The site on L-rhamnose 1-epimerase from Bacillota poses a mixed chemical problem: aromatic and methionine side chains lie close to both acids and bases, and a binder that covers them must compensate for the water it strips from the charges. The binder here is a nanobody, with residues numbered sequentially rather than by an antibody scheme. All structures and outcomes are computed, not measured, and real binding may differ.

Target: MSRKVFGQIGRLKKEKVEEYRKLHMDDVYTPHWEGVLRMIHDCNIRNYRIFMKEDLVFGYFEYVGDDYEADMAKMDADAVTRQWWKLTRPCFTEYSAASKEAFYEDMDQIFNYAG

Starting nanobody: QVQLQESGGGLVQTGGSLRLSCKASGRTFSAYSMAWSRQAPGKQREFVASIDKDDLDTYYSGSVKGRFTVSRDNAKETVYLQMNDLKPEDSAVYYCAAFILVAGGPPTEELKYWGRGTQVTVSS

Co-folded model of the target and the binder:
Amino acid sequence: MSRKVFGQIGRLKKEKVEEYRKLHMDDVYTPHWEGVLRMIHDCNIRNYRIFMKEDLVFGYFEYVGDDYEADMAKMDADAVTRQWWKLTRPCFTEYSAASKEAFYEDMDQIFNYAG
Amino acid sequence: QVQLQESGGGLVQTGGSLRLSCKASGRTFSAYSMAWSRQAPGKQREFVASIDKDDLDTYYSGSVKGRFTVSRDNAKETVYLQMNDLKPEDSAVYYCAAFILVAGGPPTEELKYWGRGTQVTVSS
Repeated sequence: MSRKVFGQIGRLKKEKVEEYRKLHMDDVYTPHWEGVLRMIHDCNIRNYRIFMKEDLVFGYFEYVGDDYEADMAKMDADAVTRQWWKLTRPCFTEYSAASKEAFYEDMDQIFNYAG
Repeated sequence: QVQLQESGGGLVQTGGSLRLSCKASGRTFSAYSMAWSRQAPGKQREFVASIDKDDLDTYYSGSVKGRFTVSRDNAKETVYLQMNDLKPEDSAVYYCAAFILVAGGPPTEELKYWGRGTQVTVSS
């Protein structure tokens, strides 16, 4: 079982910064959205952290499963997860003028210390 | 799991229009969200447009919003990019991509599948 590590960066619309904050600090922990957190766990994502400064967000997570594509396809097909994404995804704008992605972009890992 | 073939590129004058097509092979087309990206010589590949697999929500880069329209036809397993009011800065190789979303964000590179690209050249 290999552990994969992901770092991602994104930019929020300035008028959506506080909405995005509330979604992740408060709303996602309510019973209505518990299926979102369950799906993250069931798809073998661990130690998921999102950091925010001004209109920038940085996401970190680890994958500890055996079939990354299959697990992510399960998440992408989950009805509750997709309803959650309808709230979070519209908060994003281009990270830069030449952005590679519409939402988060992958970041290079430039240092790894396991101990 | 999916192979992608772009077509419809070519030479067009400023202010003109082109329609790109991307045909997917495989029974899993409907399981993927689809995107268009482009790369000009000496520049990084940049996002152009995407369309979600189920809800058909669309997203556009600021540079093309209002001029380009992405659409998909699941029966034909094809995604389209209608490009209107073309400008010389739109000249690039246009790539089609299929992807799976991850944790509410964009796919990691491991979950993106790319076509070979089609050249679009806009003359002044």

## Round 1: Pro107Val and Lys112Tyr

In CDR3, Pro107 grazes target Asp106 and Lys112 forms a salt bridge with target Glu101. With valine and tyrosine in their places, computed binding goes down sharply. No reliable pose emerges, so the lost charge pair and altered loop shape are only possible causes.

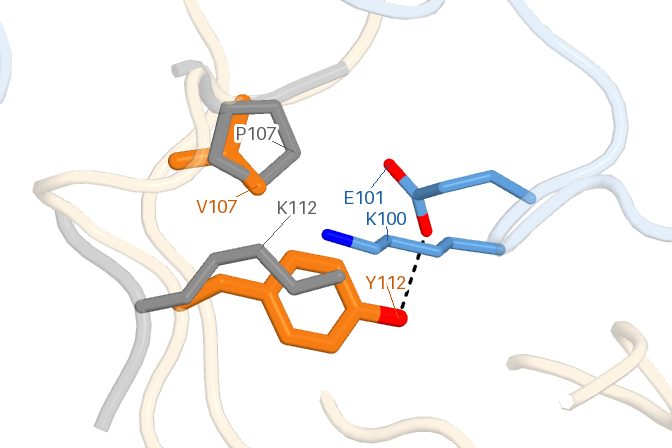
Lys112Tyr and Pro107Val, with old side chains gray, new ones orange, and target Lys100 and Glu101 blue. The close-ups each come from a single predicted structure, whose polar contacts are dashed; the text counts only contacts that most of the models share.

## Round 2: Lys53Asn and Asp55Glu

In CDR2, Lys53 rests on target Asp76 near the like-charged Arg82, while Asp55 pairs with target Lys86. The mutations are predicted to be very damaging. The nanobody cannot be placed with confidence, leaving no contacts to explain why.

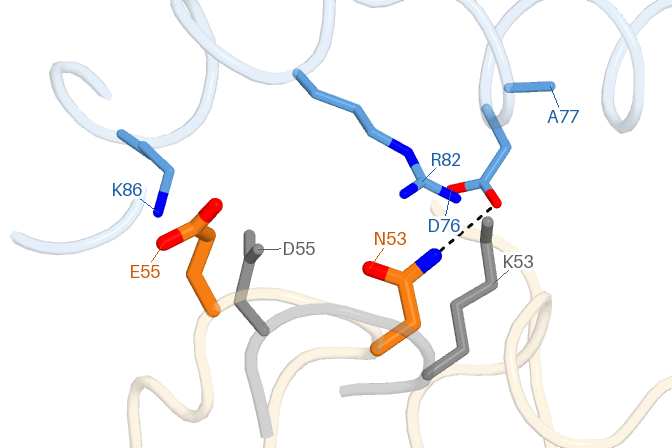
Lys53Asn and Asp55Glu beside target Asp76, Arg82 and Lys86.

## Round 3: Val102Thr and Thr108Ser

Val102 of CDR3 touches target Phe61 and Met72, and Thr108 touches target Phe6, Tyr68 and Asp106. This pair is predicted to improve binding and enters the working design. Thr102 keeps the Met72 contact, Ser108 only brushes Tyr68, and binder Lys53 gains a salt bridge to target Asp76. Two backbone hydrogen bonds also vanish, so the contacts do not readily explain the gain.

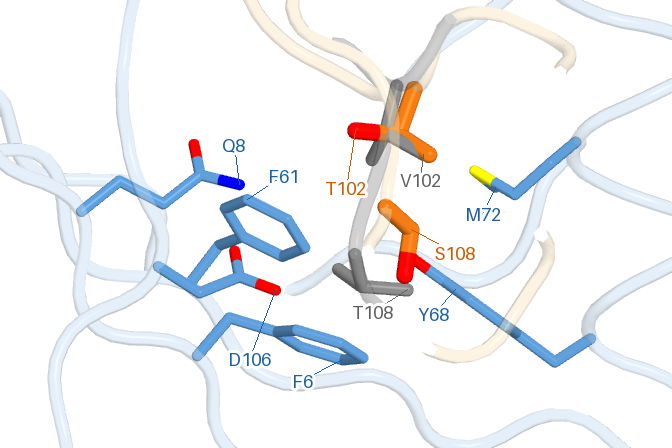
Val102Thr and Thr108Ser among target Phe6, Phe61, Tyr68, Met72 and Asp106.

## Round 4: Asp55Thr and Ile100Met

Asp55 pairs with target Lys86, and Ile100 of CDR3 lies against Met72, Ala73 and Asp76 on a target helix. Computed binding goes down after the mutations. Neutral Thr55 loses the salt bridge and Met100 loses the Met72 contact, either of which could be responsible.

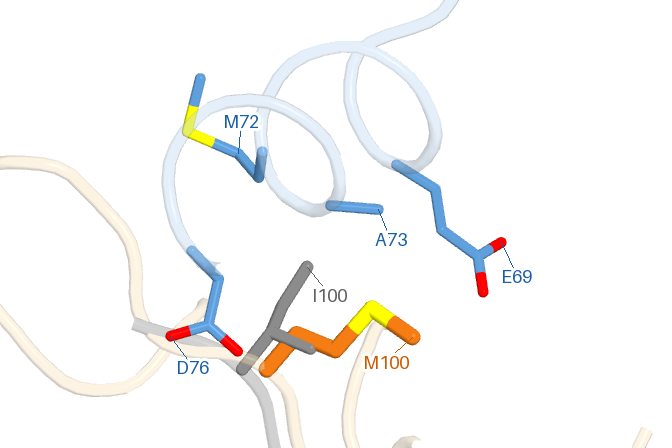
Ile100Met beside target Glu69, Met72, Ala73 and Asp76.

## Round 5: Ala31Ser and Leu101Glu

Ala31 of CDR1 hardly reaches target Asp76, while Leu101 of CDR3 leans on target Trp85 and Arg89. The mutations are predicted to be tolerated, with no clear gain, and are not kept. The new glutamate preserves leucine's contacts and pairs with Arg89, but binder Asp52 switches from that arginine to target Arg82. Packing lost at binder Ala103 may offset any benefit.

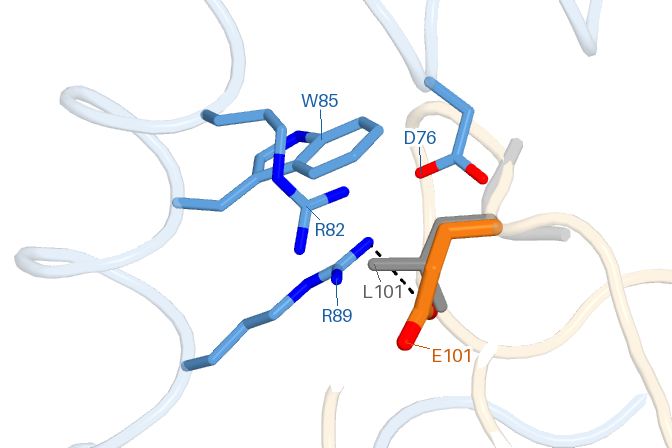
Leu101Glu with target Asp76, Arg82, Trp85 and Arg89.

## Round 6: Pro106Thr and Pro107Ser

These CDR3 prolines sit against target Tyr104 and Glu101, respectively. Computed binding goes up greatly when they are replaced, and both mutations are carried forward. Thr106 hydrogen-bonds to the backbone of target Tyr104, Ser107 to target Glu101, and the neighbouring Ser108 to target Asp106. Proline has no hydrogen-bond donor, so supplying donors along this target loop probably helps.

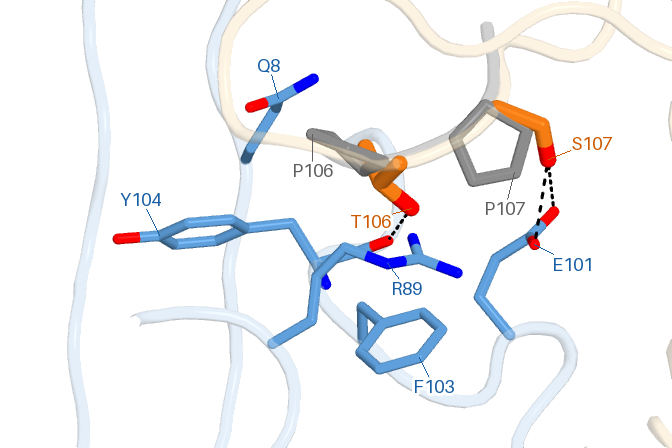
Pro106Thr and Pro107Ser along target Glu101, Phe103 and Tyr104.

## Round 7: Tyr59Phe and Ile100Glu

Tyr59 of CDR2 contacts target Phe103, and Ile100 covers target Met72, Ala73 and Asp76. Together the mutations are predicted to impair binding. Phe59 adds a contact with target Arg89, but Glu100 leaves Met72 and brings a negative charge near Asp76, the likelier source of the penalty.

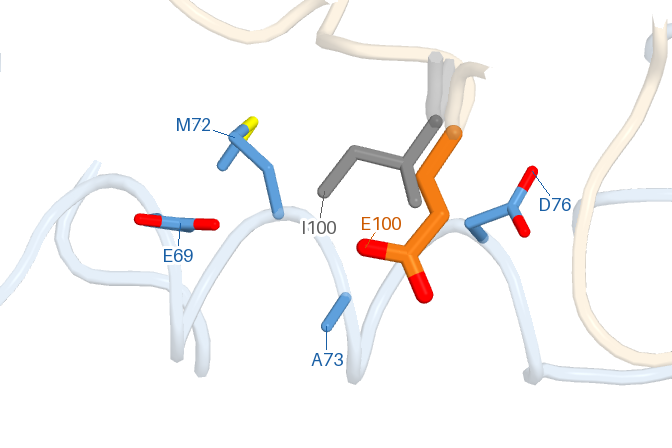
Ile100Glu facing target Met72, Ala73 and Asp76.

## Round 8: Ser107Arg and Leu111Ile

Ser107 hydrogen-bonds to target Glu101, and Leu111, also in CDR3, nestles against target Tyr68, Glu69 and Met72. Computed binding goes down steeply with these mutations, and no dependable pose remains. Arginine's bulk or isoleucine's branching near the backbone might disturb the loop.

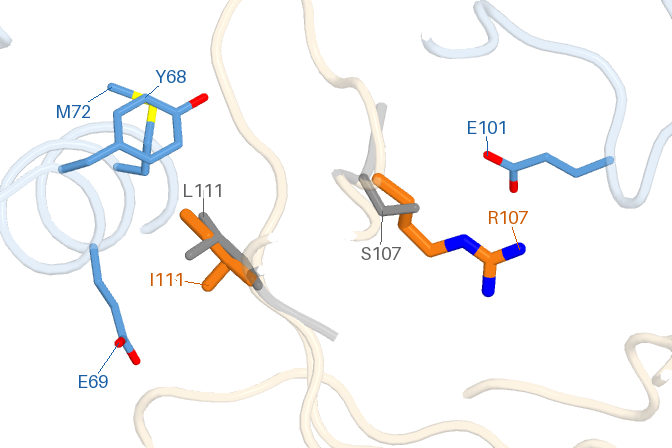
Leu111Ile and Ser107Arg with target Tyr68, Glu69, Met72 and Glu101.

## Round 9: Asp52Glu and Leu101Glu

Asp52 of CDR2 pairs with target Arg89, and Leu101 touches target Trp85 and Arg89. The combination is predicted to be damaging. Both glutamates form salt bridges with Arg89, and Glu52 also reaches target Arg82, so the contacts offer no clear cause. Since Leu101Glu is tolerated in round 5, suspicion falls on Asp52Glu or on crowding of the two acids.

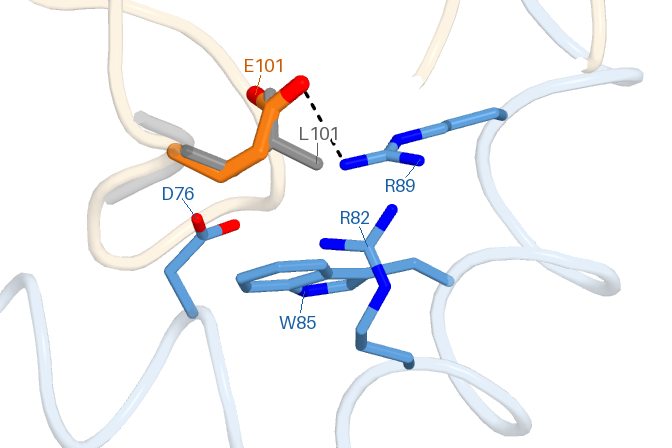
Leu101Glu near target Asp76, Arg82, Trp85 and Arg89.

## Round 10: Asp57Tyr and Gly105Asn

Asp57 of CDR2 skims target Lys86, while the backbone of Gly105 in CDR3 hydrogen-bonds to target Arg89. Enlarging both is predicted to impair binding. Tyr57 reaches target Arg89, Pro90 and Phe103, and Asn105 bonds to target Thr88. These gains may not repay the loss of glycine's backbone bond and of the salt bridge from binder Asp55 to Lys86.

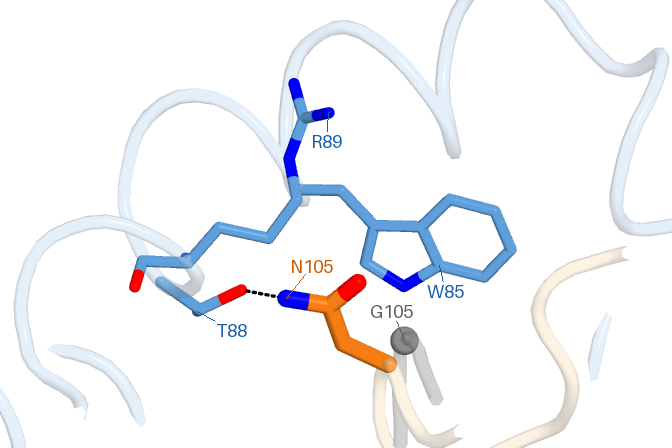
Gly105Asn beside target Trp85, Thr88 and Arg89.

## Round 11: Leu101Asn and Gly104Phe

Leu101 touches target Trp85 and Arg89 and bonds through its backbone to Asp76; Gly104 of CDR3 offers only a backbone bond to target Tyr48. The mutations are predicted to be advantageous and join the working design. Asn101 adds hydrogen bonds to Asp76 and Arg89, as an amide can both donate and accept. Phe104 settles among target Phe6, Gln8, Tyr48, Gly59, Tyr60, Phe61 and Tyr104, apparently filling an aromatic pocket. Both may contribute.

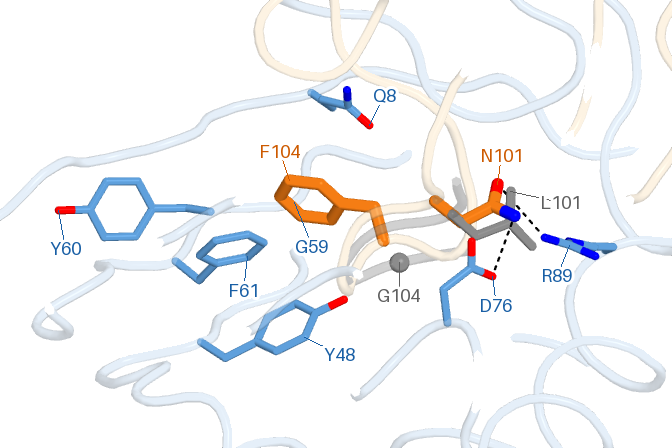
Gly104Phe and Leu101Asn with target Gln8, Tyr48, Phe61, Asp76 and Arg89.

## Round 12: Asp57Glu and Asn101Leu

Asp57 now pairs with target Lys86, and Asn101 links target Asp76 and Arg89. Lengthening the acid and restoring leucine sends computed binding far down. Glu57 has no lasting contact, and Leu101 cannot make the amide's hydrogen bonds. This suggests that these polar contacts matter, without separating their shares.

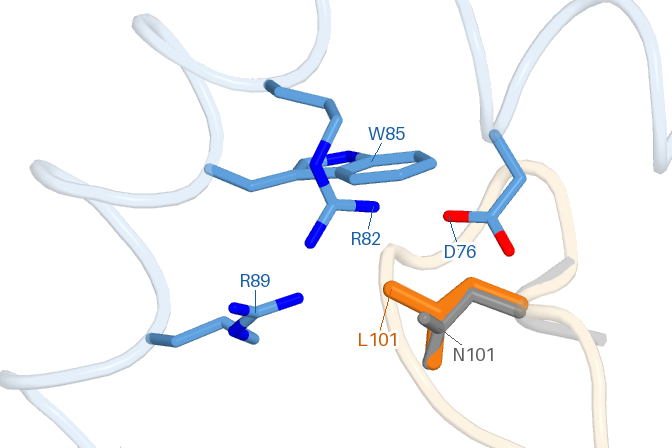
Asn101Leu among target Asp76, Trp85 and Arg89.

## Round 13: Lys53Arg and Phe104Leu

Lys53 bonds to the backbone of target Asp76, and Phe104 occupies the aromatic pocket. Computed binding is essentially unchanged by the mutations, which are not adopted. Arg53 shifts onto target Ala77 and Arg82. Leu104 retains most pocket contacts and adds target Ile50, suggesting that hydrophobic bulk can serve without a ring.

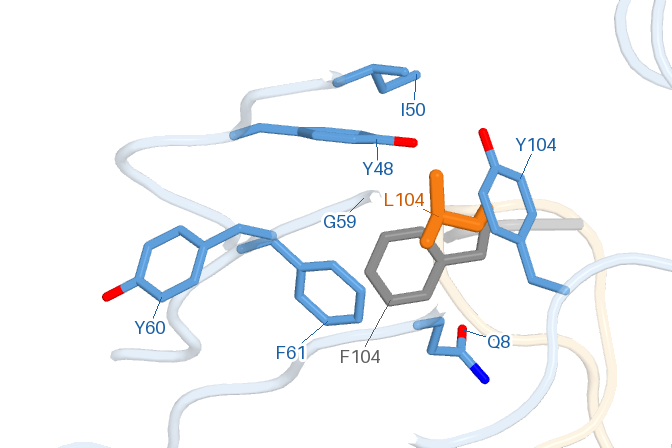
Phe104Leu among target Gln8, Tyr48, Ile50, Phe61 and Tyr104.

## Round 14: Tyr59Met and Thr106Tyr

Both original residues touch target Phe103, and Thr106 also bonds to the backbone of target Tyr104. Their replacement is predicted to impair binding. Met59 and Tyr106 each lie against target Ala102 and Phe103, but the hydrogen bond is gone, and extra packing seems a poor substitute.

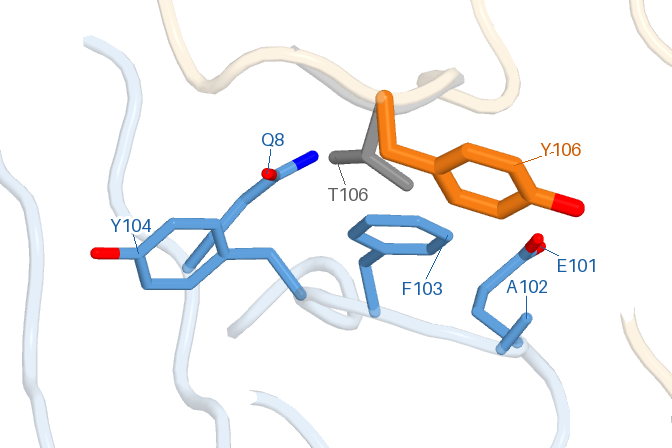
Thr106Tyr along target Glu101, Ala102, Phe103 and Tyr104.

## Round 15: Phe104Asn and Leu111Val

Phe104 fills the pocket, while Leu111 meets target Tyr68, Glu69 and Met72. With the smaller residues, computed binding goes down. Asn104 bonds to target Gln8 but gives up most pocket contacts, and Val111 falls short of Met72. Reduced hydrophobic burial is plausible at both positions.

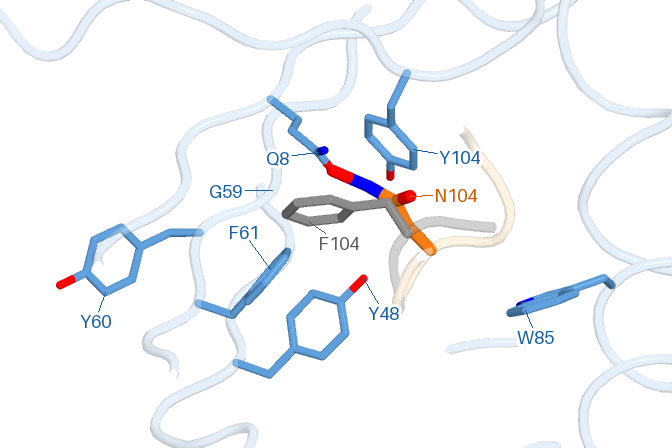
Phe104Asn with target Gln8, Tyr48, Phe61 and Tyr104.

## Round 16: Ala103Ile and Gly105Trp

Ala103 of CDR3 touches target Phe61 and Met75 and bonds through its backbone to Tyr48, as Gly105 does to target Arg89. The mutations are predicted to be severely damaging. Ile103 extends to target Ile40 and Ile45, and Trp105 to target Trp85 and Phe103, yet both backbone bonds disappear and binder Phe104 loses some packing. The added bulk probably displaces the loop.

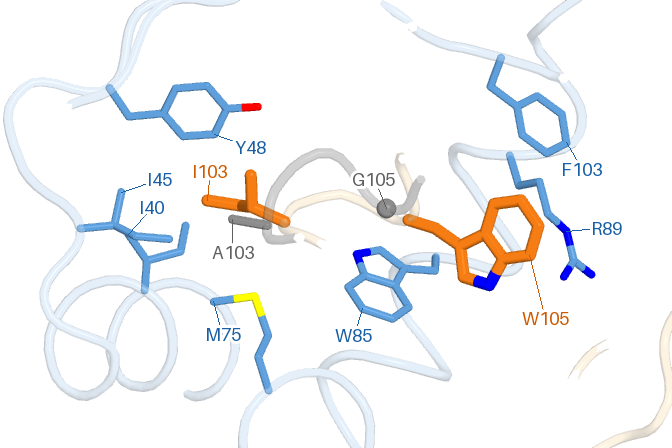
Ala103Ile and Gly105Trp with target Ile40, Ile45, Tyr48, Trp85 and Arg89.

## Round 17: Thr102Tyr and Thr106Gln

Thr102 lightly contacts target Tyr68, Met72 and Trp85, and Thr106 bonds to the backbone of target Tyr104. A large fall in computed binding follows the mutations. Both new side chains bond to target Gln8, and Tyr102 also to target Asp106. However, the bonds to target Tyr104 and Tyr48 are lost, and binder Phe104 parts from target Phe6 and Gln8, which suggests crowding.

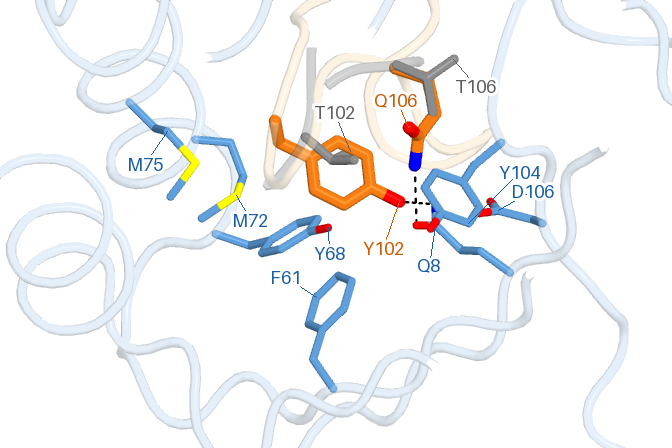
Thr102Tyr and Thr106Gln around target Gln8, Phe61, Met72, Tyr104 and Asp106.

## Round 18: Phe104Gln and Leu111Phe

Phe104 sits in the pocket and Leu111 against target Tyr68, Glu69 and Met72. These mutations are predicted to impair binding. Gln104 bonds to target Tyr48 but leaves much of the pocket untouched, and Phe111 loses Met72 despite its size. Poorer nonpolar fit at either position could explain the result.

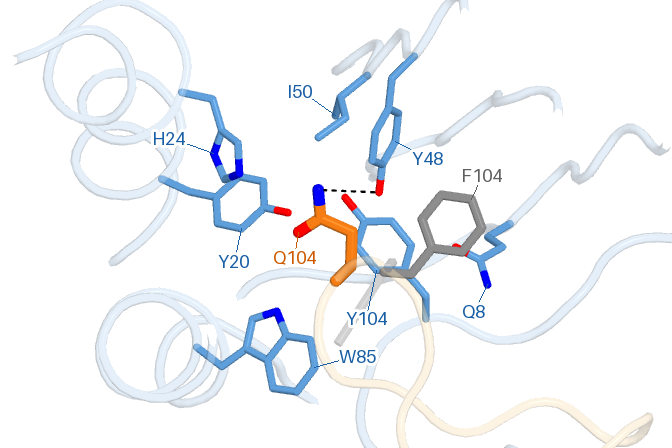
Phe104Gln near target Gln8, Tyr48, Ile50 and Tyr104.

## The resulting design

The best design is that of round 11, predicted to bind far better than the start. It carries Leu101Asn, Val102Thr, Gly104Phe, Pro106Thr, Pro107Ser and Thr108Ser, all in CDR3.

Final nanobody: QVQLQESGGGLVQTGGSLRLSCKASGRTFSAYSMAWSRQAPGKQREFVASIDKDDLDTYYSGSVKGRFTVSRDNAKETVYLQMNDLKPEDSAVYYCAAFINTAFGTSSEELKYWGRGTQVTVSS

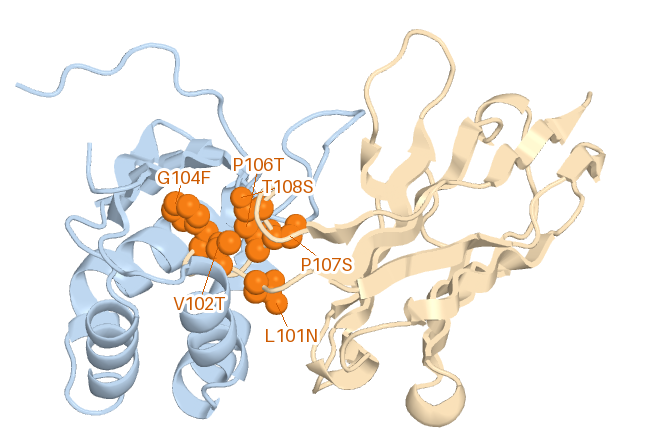
The final complex, with the target pale blue, the nanobody pale orange and side chains that differ from the start as orange spheres.

## What the target wants

Because the mutations come in pairs, preferences at single positions are inferences. The predictions favor a sizeable hydrophobic residue, phenylalanine or leucine, at binder position 104, with Ile100 and Leu111 against target Met72. Around these they favor compact hydrogen-bonding residues: Asn101 for target Asp76 and Arg89, and Thr106, Ser107 and Ser108 for the target loop from Glu101 to Asp106. They also support keeping binder aspartates 52, 55 and 57 opposite target Arg82, Lys86 and Arg89, and binder Lys112 opposite target Glu101.

The predictions disfavor an acid at binder position 100, a polar amide at 104, and bulky residues at 102, 103, 105 and 106, where new contacts tend to come at the cost of hydrogen bonds involving the backbone.